Mutating a minibinder against a transglutaminase-like protein

The target was a transglutaminase-like domain-containing protein from Methanobacteriales, possibly a single domain of it, with this sequence: MIISYKEYQDMSVRIMQFQMERGRKPKYVTLNGSKIGQRQYEDMMRRVDLFIKSKGRNPKSVRLDEYIEIVKPSLGRKKSASWIKLEEALDKKFNDAKDLYKAIADQGEYKYYYNDKFDNKMALTRLRKGLGINCTDYAQLIRPVLEDMGYDVRYAHGRVKCGDKQWYGHVWLQIKGRDYGNWVNYDVVAVTHHGIKRPIGSLVCVNGVKDVEYNPKWLI

The starting design was a 64-residue minibinder: MKKRRIASEKISADEFFDRLRNFQGDLRFNLDGKFAIAVDRKNGVDYIFFKEDGDYYLEVYEEE

The site was a mostly helical surface of the target. One helical stretch ran from Y5 to E21 and displayed Q9, V13, M16 and M20, while another contributed Y41, M45, D49, I52 and K53. Loops supplied K25 and G56 to N58. The binder faced this surface mainly with its first helix, its second strand and the adjoining loops. Every structure and every outcome described here was computed, and none was measured. Each trial was made from, and compared with, the current lead, which at first was the starting design.

Trial 1. K34G and F35Y changed neighboring residues in the binder's third strand. K34 had grazed target M20, and F35 had grazed target M16. The pair was favored by the calculation, and the variant became the current lead. G34 stayed in light contact with M20, while Y35 lay against target I220, outside the helical site. Binder L20 gained contact with target V13, although binder F16 and L20 drew away from target M16 and binder R21 lost its salt bridge to target D10. Removing a long side chain may have let the strand settle closer, or the tyrosine may have added useful surface. The two effects were not separated.

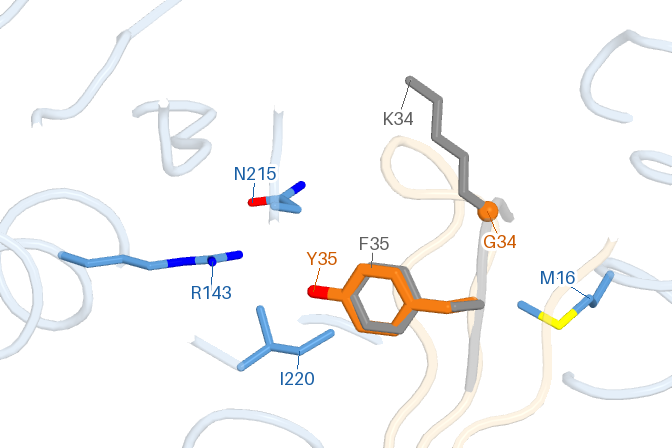
K34G and F35Y near target M16, R143, N215 and I220, with the old binder laid onto the new pose, old side chains in gray, new ones in orange and target residues in blue. Throughout, dashed lines are the polar contacts of just the one model drawn; the discussion ignores those that don't recur across predictions.

Trial 2. R21A shortened a residue in the binder's first helix. The arginine had rested against target V13 and made backbone hydrogen bonds with target K6 and Q9. Predicted binding was weaker, and the mutation was dropped. Alanine kept all of those contacts, and the changes elsewhere were mixed, so the contacts did not explain the result. One possibility was that the arginine's charge helped at a distance, since acidic target D10 lay nearby.

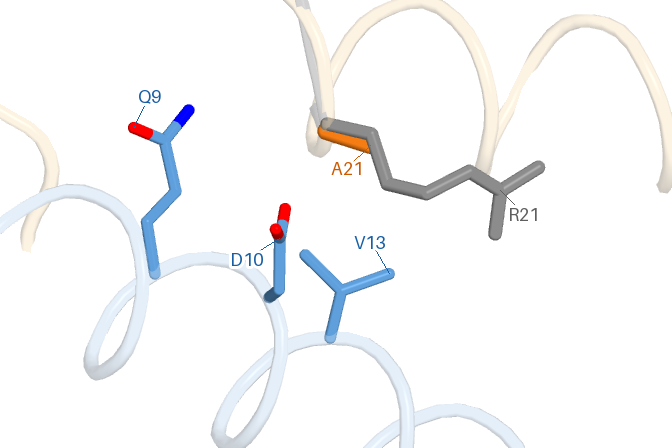
R21A beside target Q9, D10 and V13, with the old binder laid onto the new pose.

Trial 3. L31R placed a charged residue in the loop after the binder's second strand. The leucine had nestled among target I15, M16, Q19, Y41 and M45, with a backbone hydrogen bond to Q19. The calculation strongly disfavored the mutation, and the current lead stood. The variant could not be placed reliably on the target, so no new contacts could be assigned. A largely nonpolar pocket probably suited leucine much better than a long side chain whose charge is costly to take out of water.

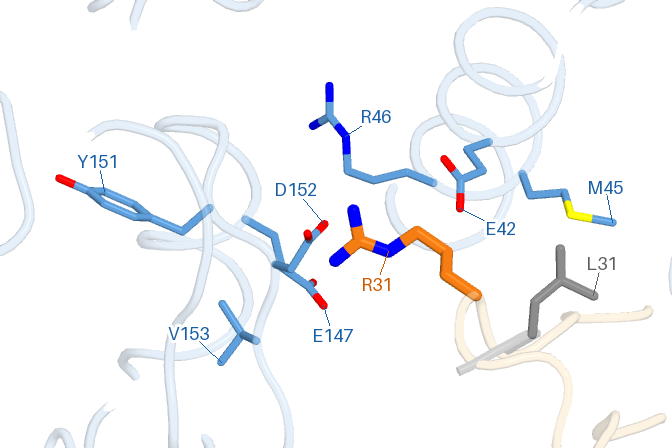
L31R laid onto the earlier design's pose, with target E42, M45, R46 and E147 among the residues drawn.

Trial 4. F17L and L20I exchanged one hydrophobic residue for another at two positions in the binder's first helix. F17 had covered target V13, Q17 and M20, while L20 had touched V13 and made a backbone hydrogen bond with target Q9. Predicted binding was far weaker, and neither mutation was kept. No trustworthy model of the complex emerged. Leucine lacks the broad face of an aromatic ring, and isoleucine branches close to the backbone, which suits a helix less well. Either change could have been responsible.

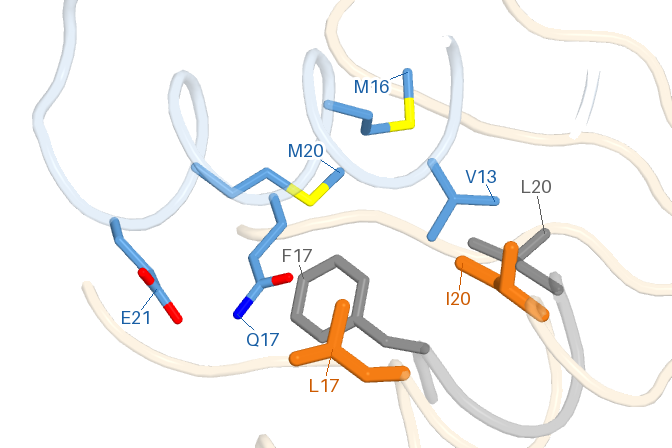
F17L and L20I near target V13, M16, Q17, M20 and E21.

Trial 5. F17S and L31H introduced polar residues into the binder's helix and loop. F17 had lain across target V13, Q17 and M20, and L31 had occupied the pocket around target I15, M16 and M45. This combination was heavily disfavored by the calculation and was discarded. Again the binder's position was too uncertain for its contacts to be read. Giving up two hydrophobic contacts at once was the likely cause, although their shares could not be told apart.

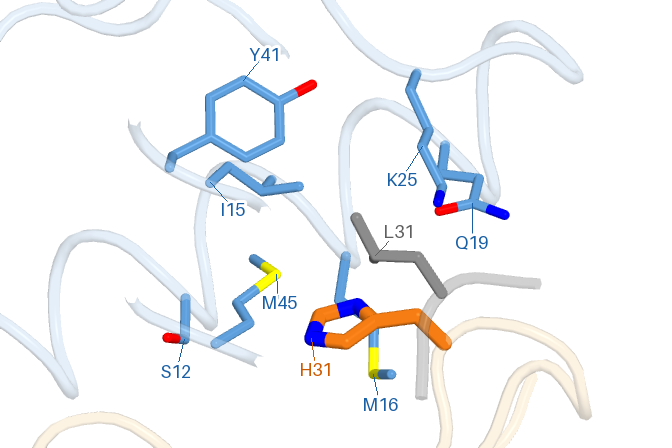
L31H among target I15, M16, Q19, K25, Y41 and M45.

Trial 6. Y35S and F50L replaced aromatic residues in the binder's third and fourth strands. Y35 had leaned on target I220, and F50 on target K217. The variant showed much weaker predicted binding and was set aside. Both contacts disappeared, leaving S35 just brushing target M16 and L50 just brushing target M20. Binder L31 also lost touch with target Y41. The rings may have mattered for reaching the target, for supporting the binder's own sheet, or for both.

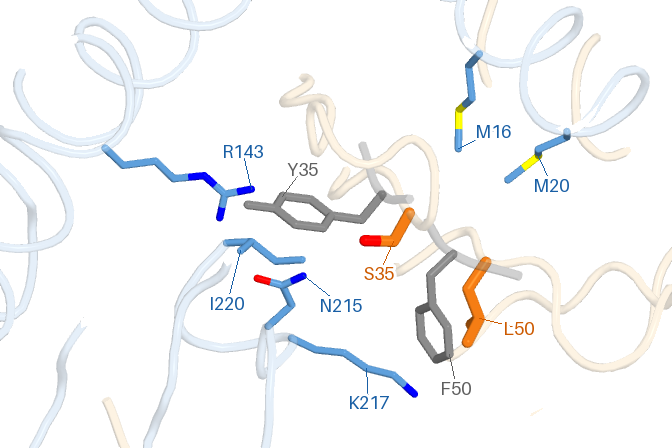
Y35S and F50L with target M16, M20, K217 and I220.

Trial 7. D26P altered the loop leading into the binder's second strand. The aspartate had contacted target I52, R57 and N58 and had formed hydrogen bonds with N58, including its backbone. Predicted binding was stronger, and this variant became the current lead. Proline only skimmed target I52 and G56 to N58, but the flanking binder residues G25 and L27 gained backbone hydrogen bonds to N58. Proline restricts the backbone and may have held the loop in a suitable shape. The new bonds were unlikely to be the whole explanation, since they had also appeared with R21A.

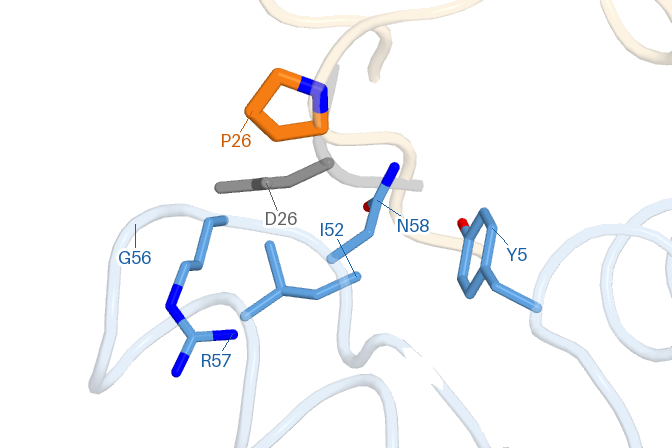
D26P near target Y5, I52, G56, R57 and N58.

Trial 8. N30V put a nonpolar residue in the binder's second strand, where asparagine had made only glancing contact with target M16. Predicted binding was essentially unchanged, and N30 was retained. Valine sat at the fringe of target D49. Binder F17 gained contact with target M16 and binder F29 with target Q9, while binder L31 shifted from target I15 and Q19 toward E42. These gains and losses may have canceled out.

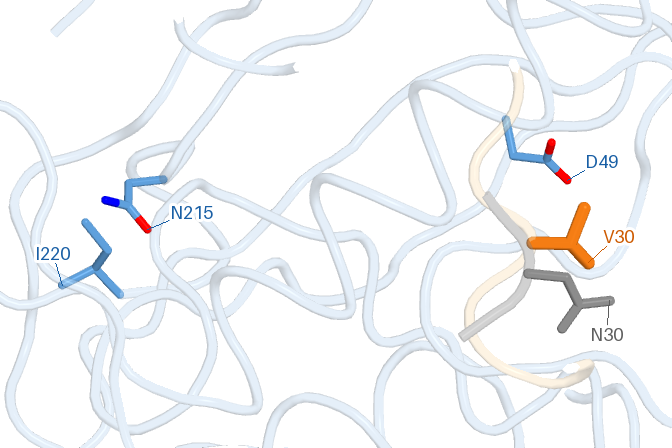
N30V with target D49, N215 and I220.

Trial 9. F17S was combined with G33I. Binder F17 had spanned target V13, Q17 and M20, whereas G33, in a loop, had no lasting contact with the target. The calculation disfavored the pair, which was not carried forward. Serine barely reached V13 and Q17, and I33 stayed clear of the target. A new salt bridge joined binder K51 to target E21, but binder R21 came close to the like charge of target R14. Loss of the ring was a plausible cause, consistent with the other variants at position 17, though replacing a flexible glycine could also have strained the loop.

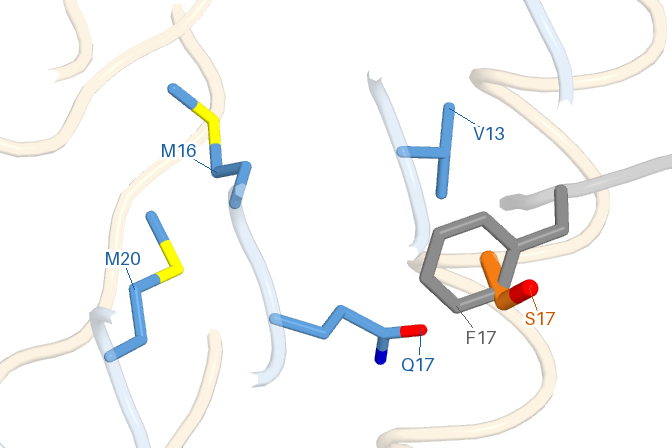
F17S opposite target V13, M16, Q17 and M20.

Trial 10. L31I and A36K changed the binder's loop and third strand. L31 had contacted target I15, M16, Q19, K25, Y41 and M45, while A36 had lightly touched M16. Predicted binding fell sharply, so the current lead remained. Isoleucine met only target E42 and M45, and the backbone hydrogen bond to Q19 was gone. K36 pressed against M16. The pocket seemed to need leucine's shape as well as its hydrophobicity, but a bulky, charged lysine beside M16 might also have displaced the loop.

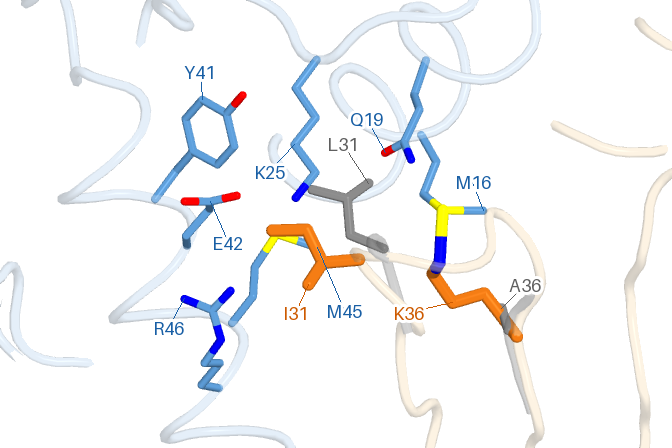
L31I and A36K near target M16, Q19, Y41, E42 and M45.

Trial 11. I48V and K51E both fell in the binder's fourth strand. I48 had no persistent target contact, while K51 had lain along target M20 and hydrogen bonded to its backbone. The calculation showed no clear preference, and the current lead was kept. V48 remained away from the target, and E51 preserved the contact with M20 without the hydrogen bond. That bond therefore appeared to contribute little, and the nonpolar stem of either side chain may have been enough.

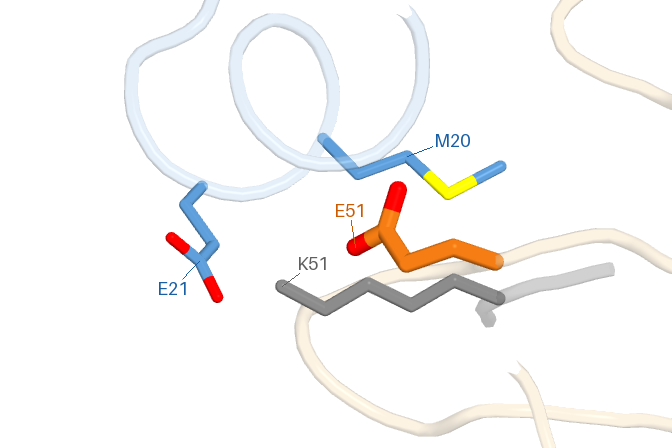
K51E beside target M20 and E21.

Trial 12. R28D and Y56R changed charges in the binder's second and fifth strands. R28 had formed a salt bridge with target D49 and stretched along target I52 and K53, despite the latter's positive charge. Y56 had rested on target M20. The mutations were strongly disfavored by the calculation and were not adopted. D28 now faced the like charge of D49, and R56 made only marginal contact with target M20 and E21. Turning an attraction into a repulsion probably hurt, and losing the ring at M20 may have added to the cost.

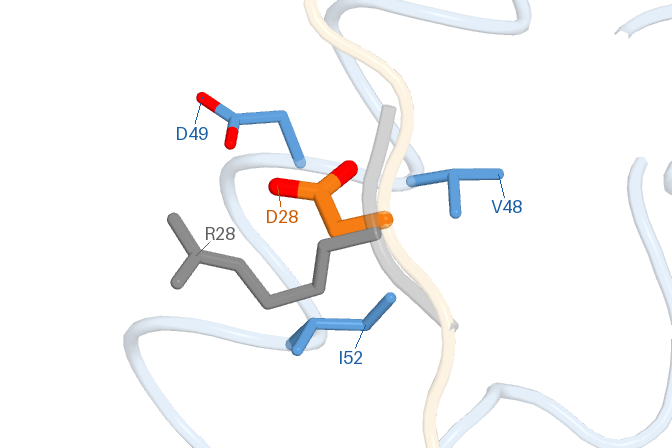
R28D near target V48, D49 and I52, with the old binder laid onto the new pose.

Trial 13. M1S and L58V changed the binder's first residue and a position in its fifth strand. Neither original residue had been in regular contact with the target. The calculation favored the variant, making it the current lead. The new residues did not engage the target either, so the contacts offered no explanation. Valine generally suits a strand, and an effect on the binder's own fold was possible.

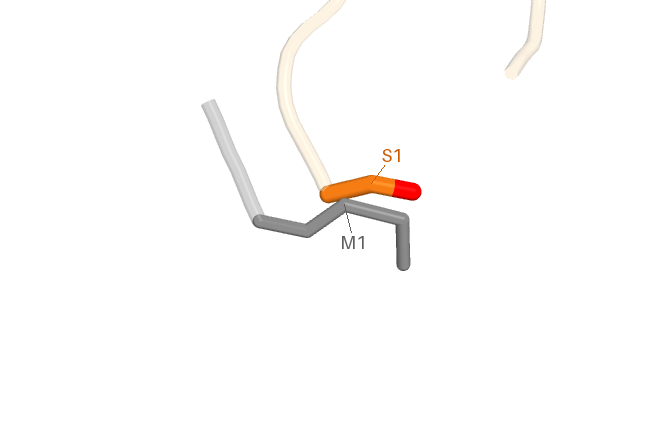
M1S, with no target residue close enough to be drawn.

Trial 14. G34A added a methyl group to the binder's third strand, where glycine had been just within reach of target M16 and M20. The result was weaker predicted binding, and glycine stayed. Alanine grazed the same residues and target Q19, while binder L31 lost its nonpolar contact with Q19. Even a small side chain may have nudged the neighboring loop. This agreed with the earlier gain when lysine was removed, without proving that K34G had caused it.

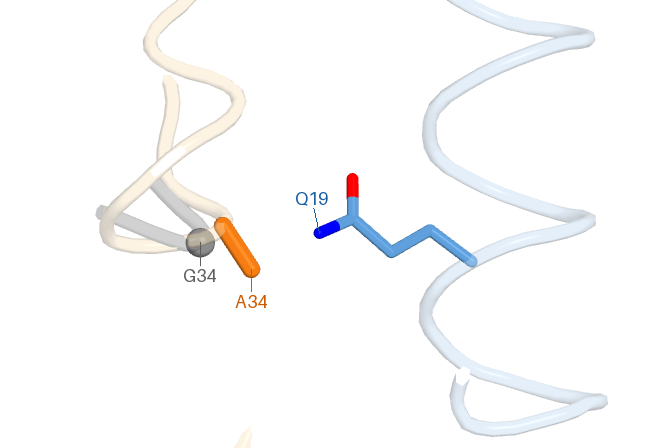
G34A beside target Q19, with the old binder laid onto the new pose.

Trial 15. R28K exchanged one basic residue for another in the binder's second strand. The arginine had paired with target D49 and lain against target I52 and K53. Lysine was disfavored by the calculation and was not retained. It made only faint contact with D49, losing both the salt bridge and the contacts with I52 and K53. As with R28D, the result suggested a need for arginine's reach and its flat guanidinium group. Positive charge alone was apparently insufficient.

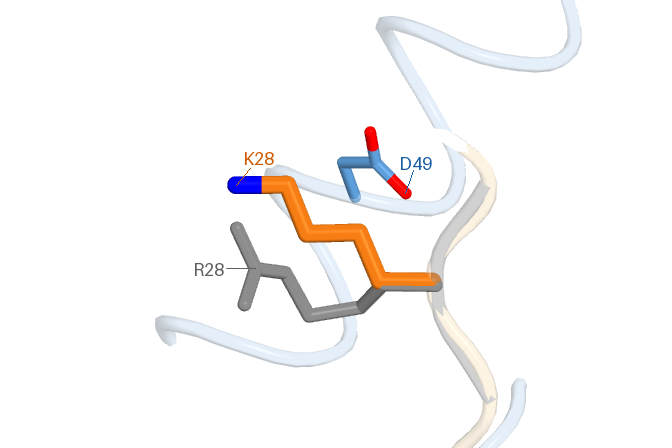
R28K opposite target D49, with the old binder laid onto the new pose.

Trial 16. F29V reduced the size of a residue in the binder's second strand. The ring had contacted target S12, V13, M16 and M45, spanning both helical stretches. Predicted binding weakened, and phenylalanine was kept. Valine still met M16 and M45 but no longer reached S12 or V13. Binder L20 and R21 gained contact with V13, and binder F16 with M16, yet these apparently could not replace a ring that filled the groove.

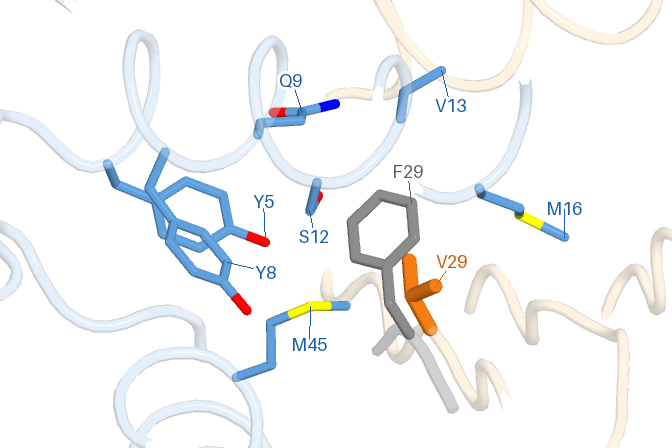
F29V among target Y8, Q9, S12, V13, M16 and M45.

The best design overall came from trial 13 and carried M1S, D26P, K34G, F35Y and L58V. Its predicted binding was far stronger than that of the starting design, and its interface was modelled with confidence. Its sequence was: SKKRRIASEKISADEFFDRLRNFQGPLRFNLDGGYAIAVDRKNGVDYIFFKEDGDYYVEVYEEE

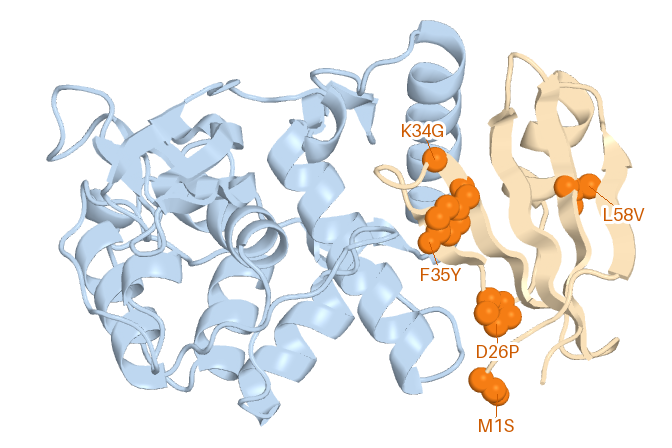
The whole final complex, with the target in pale blue, the binder in pale orange and the side chains that differ from the start as orange spheres.

Against this target, the predictions favored well-fitted hydrophobic side chains on the methionine-rich helical surface. Binder position 29 called for a large ring reaching target S12, V13, M16 and M45, and position 31 for a leucine among target I15, M16, Q19 and M45. Phenylalanine at binder position 17, covering target V13, Q17 and M20, also appeared important, although it was only ever replaced alongside another mutation. The same caution applied to binder L20, Y35, F50 and Y56.

Around this core, the predictions favored arginine at binder position 28 to pair with target D49, arginine over alanine at 21, proline at 26 and glycine at 34. Backbone hydrogen bonds from the binder to target Y5, Q9, Q19 and N58 completed the interface, while binder positions 30, 48 and 51 tolerated the changes tried. The features to avoid, by these predictions, were a charged residue in the leucine pocket, an acidic residue facing target D49, smaller replacements for the interface rings and added bulk at binder position 34.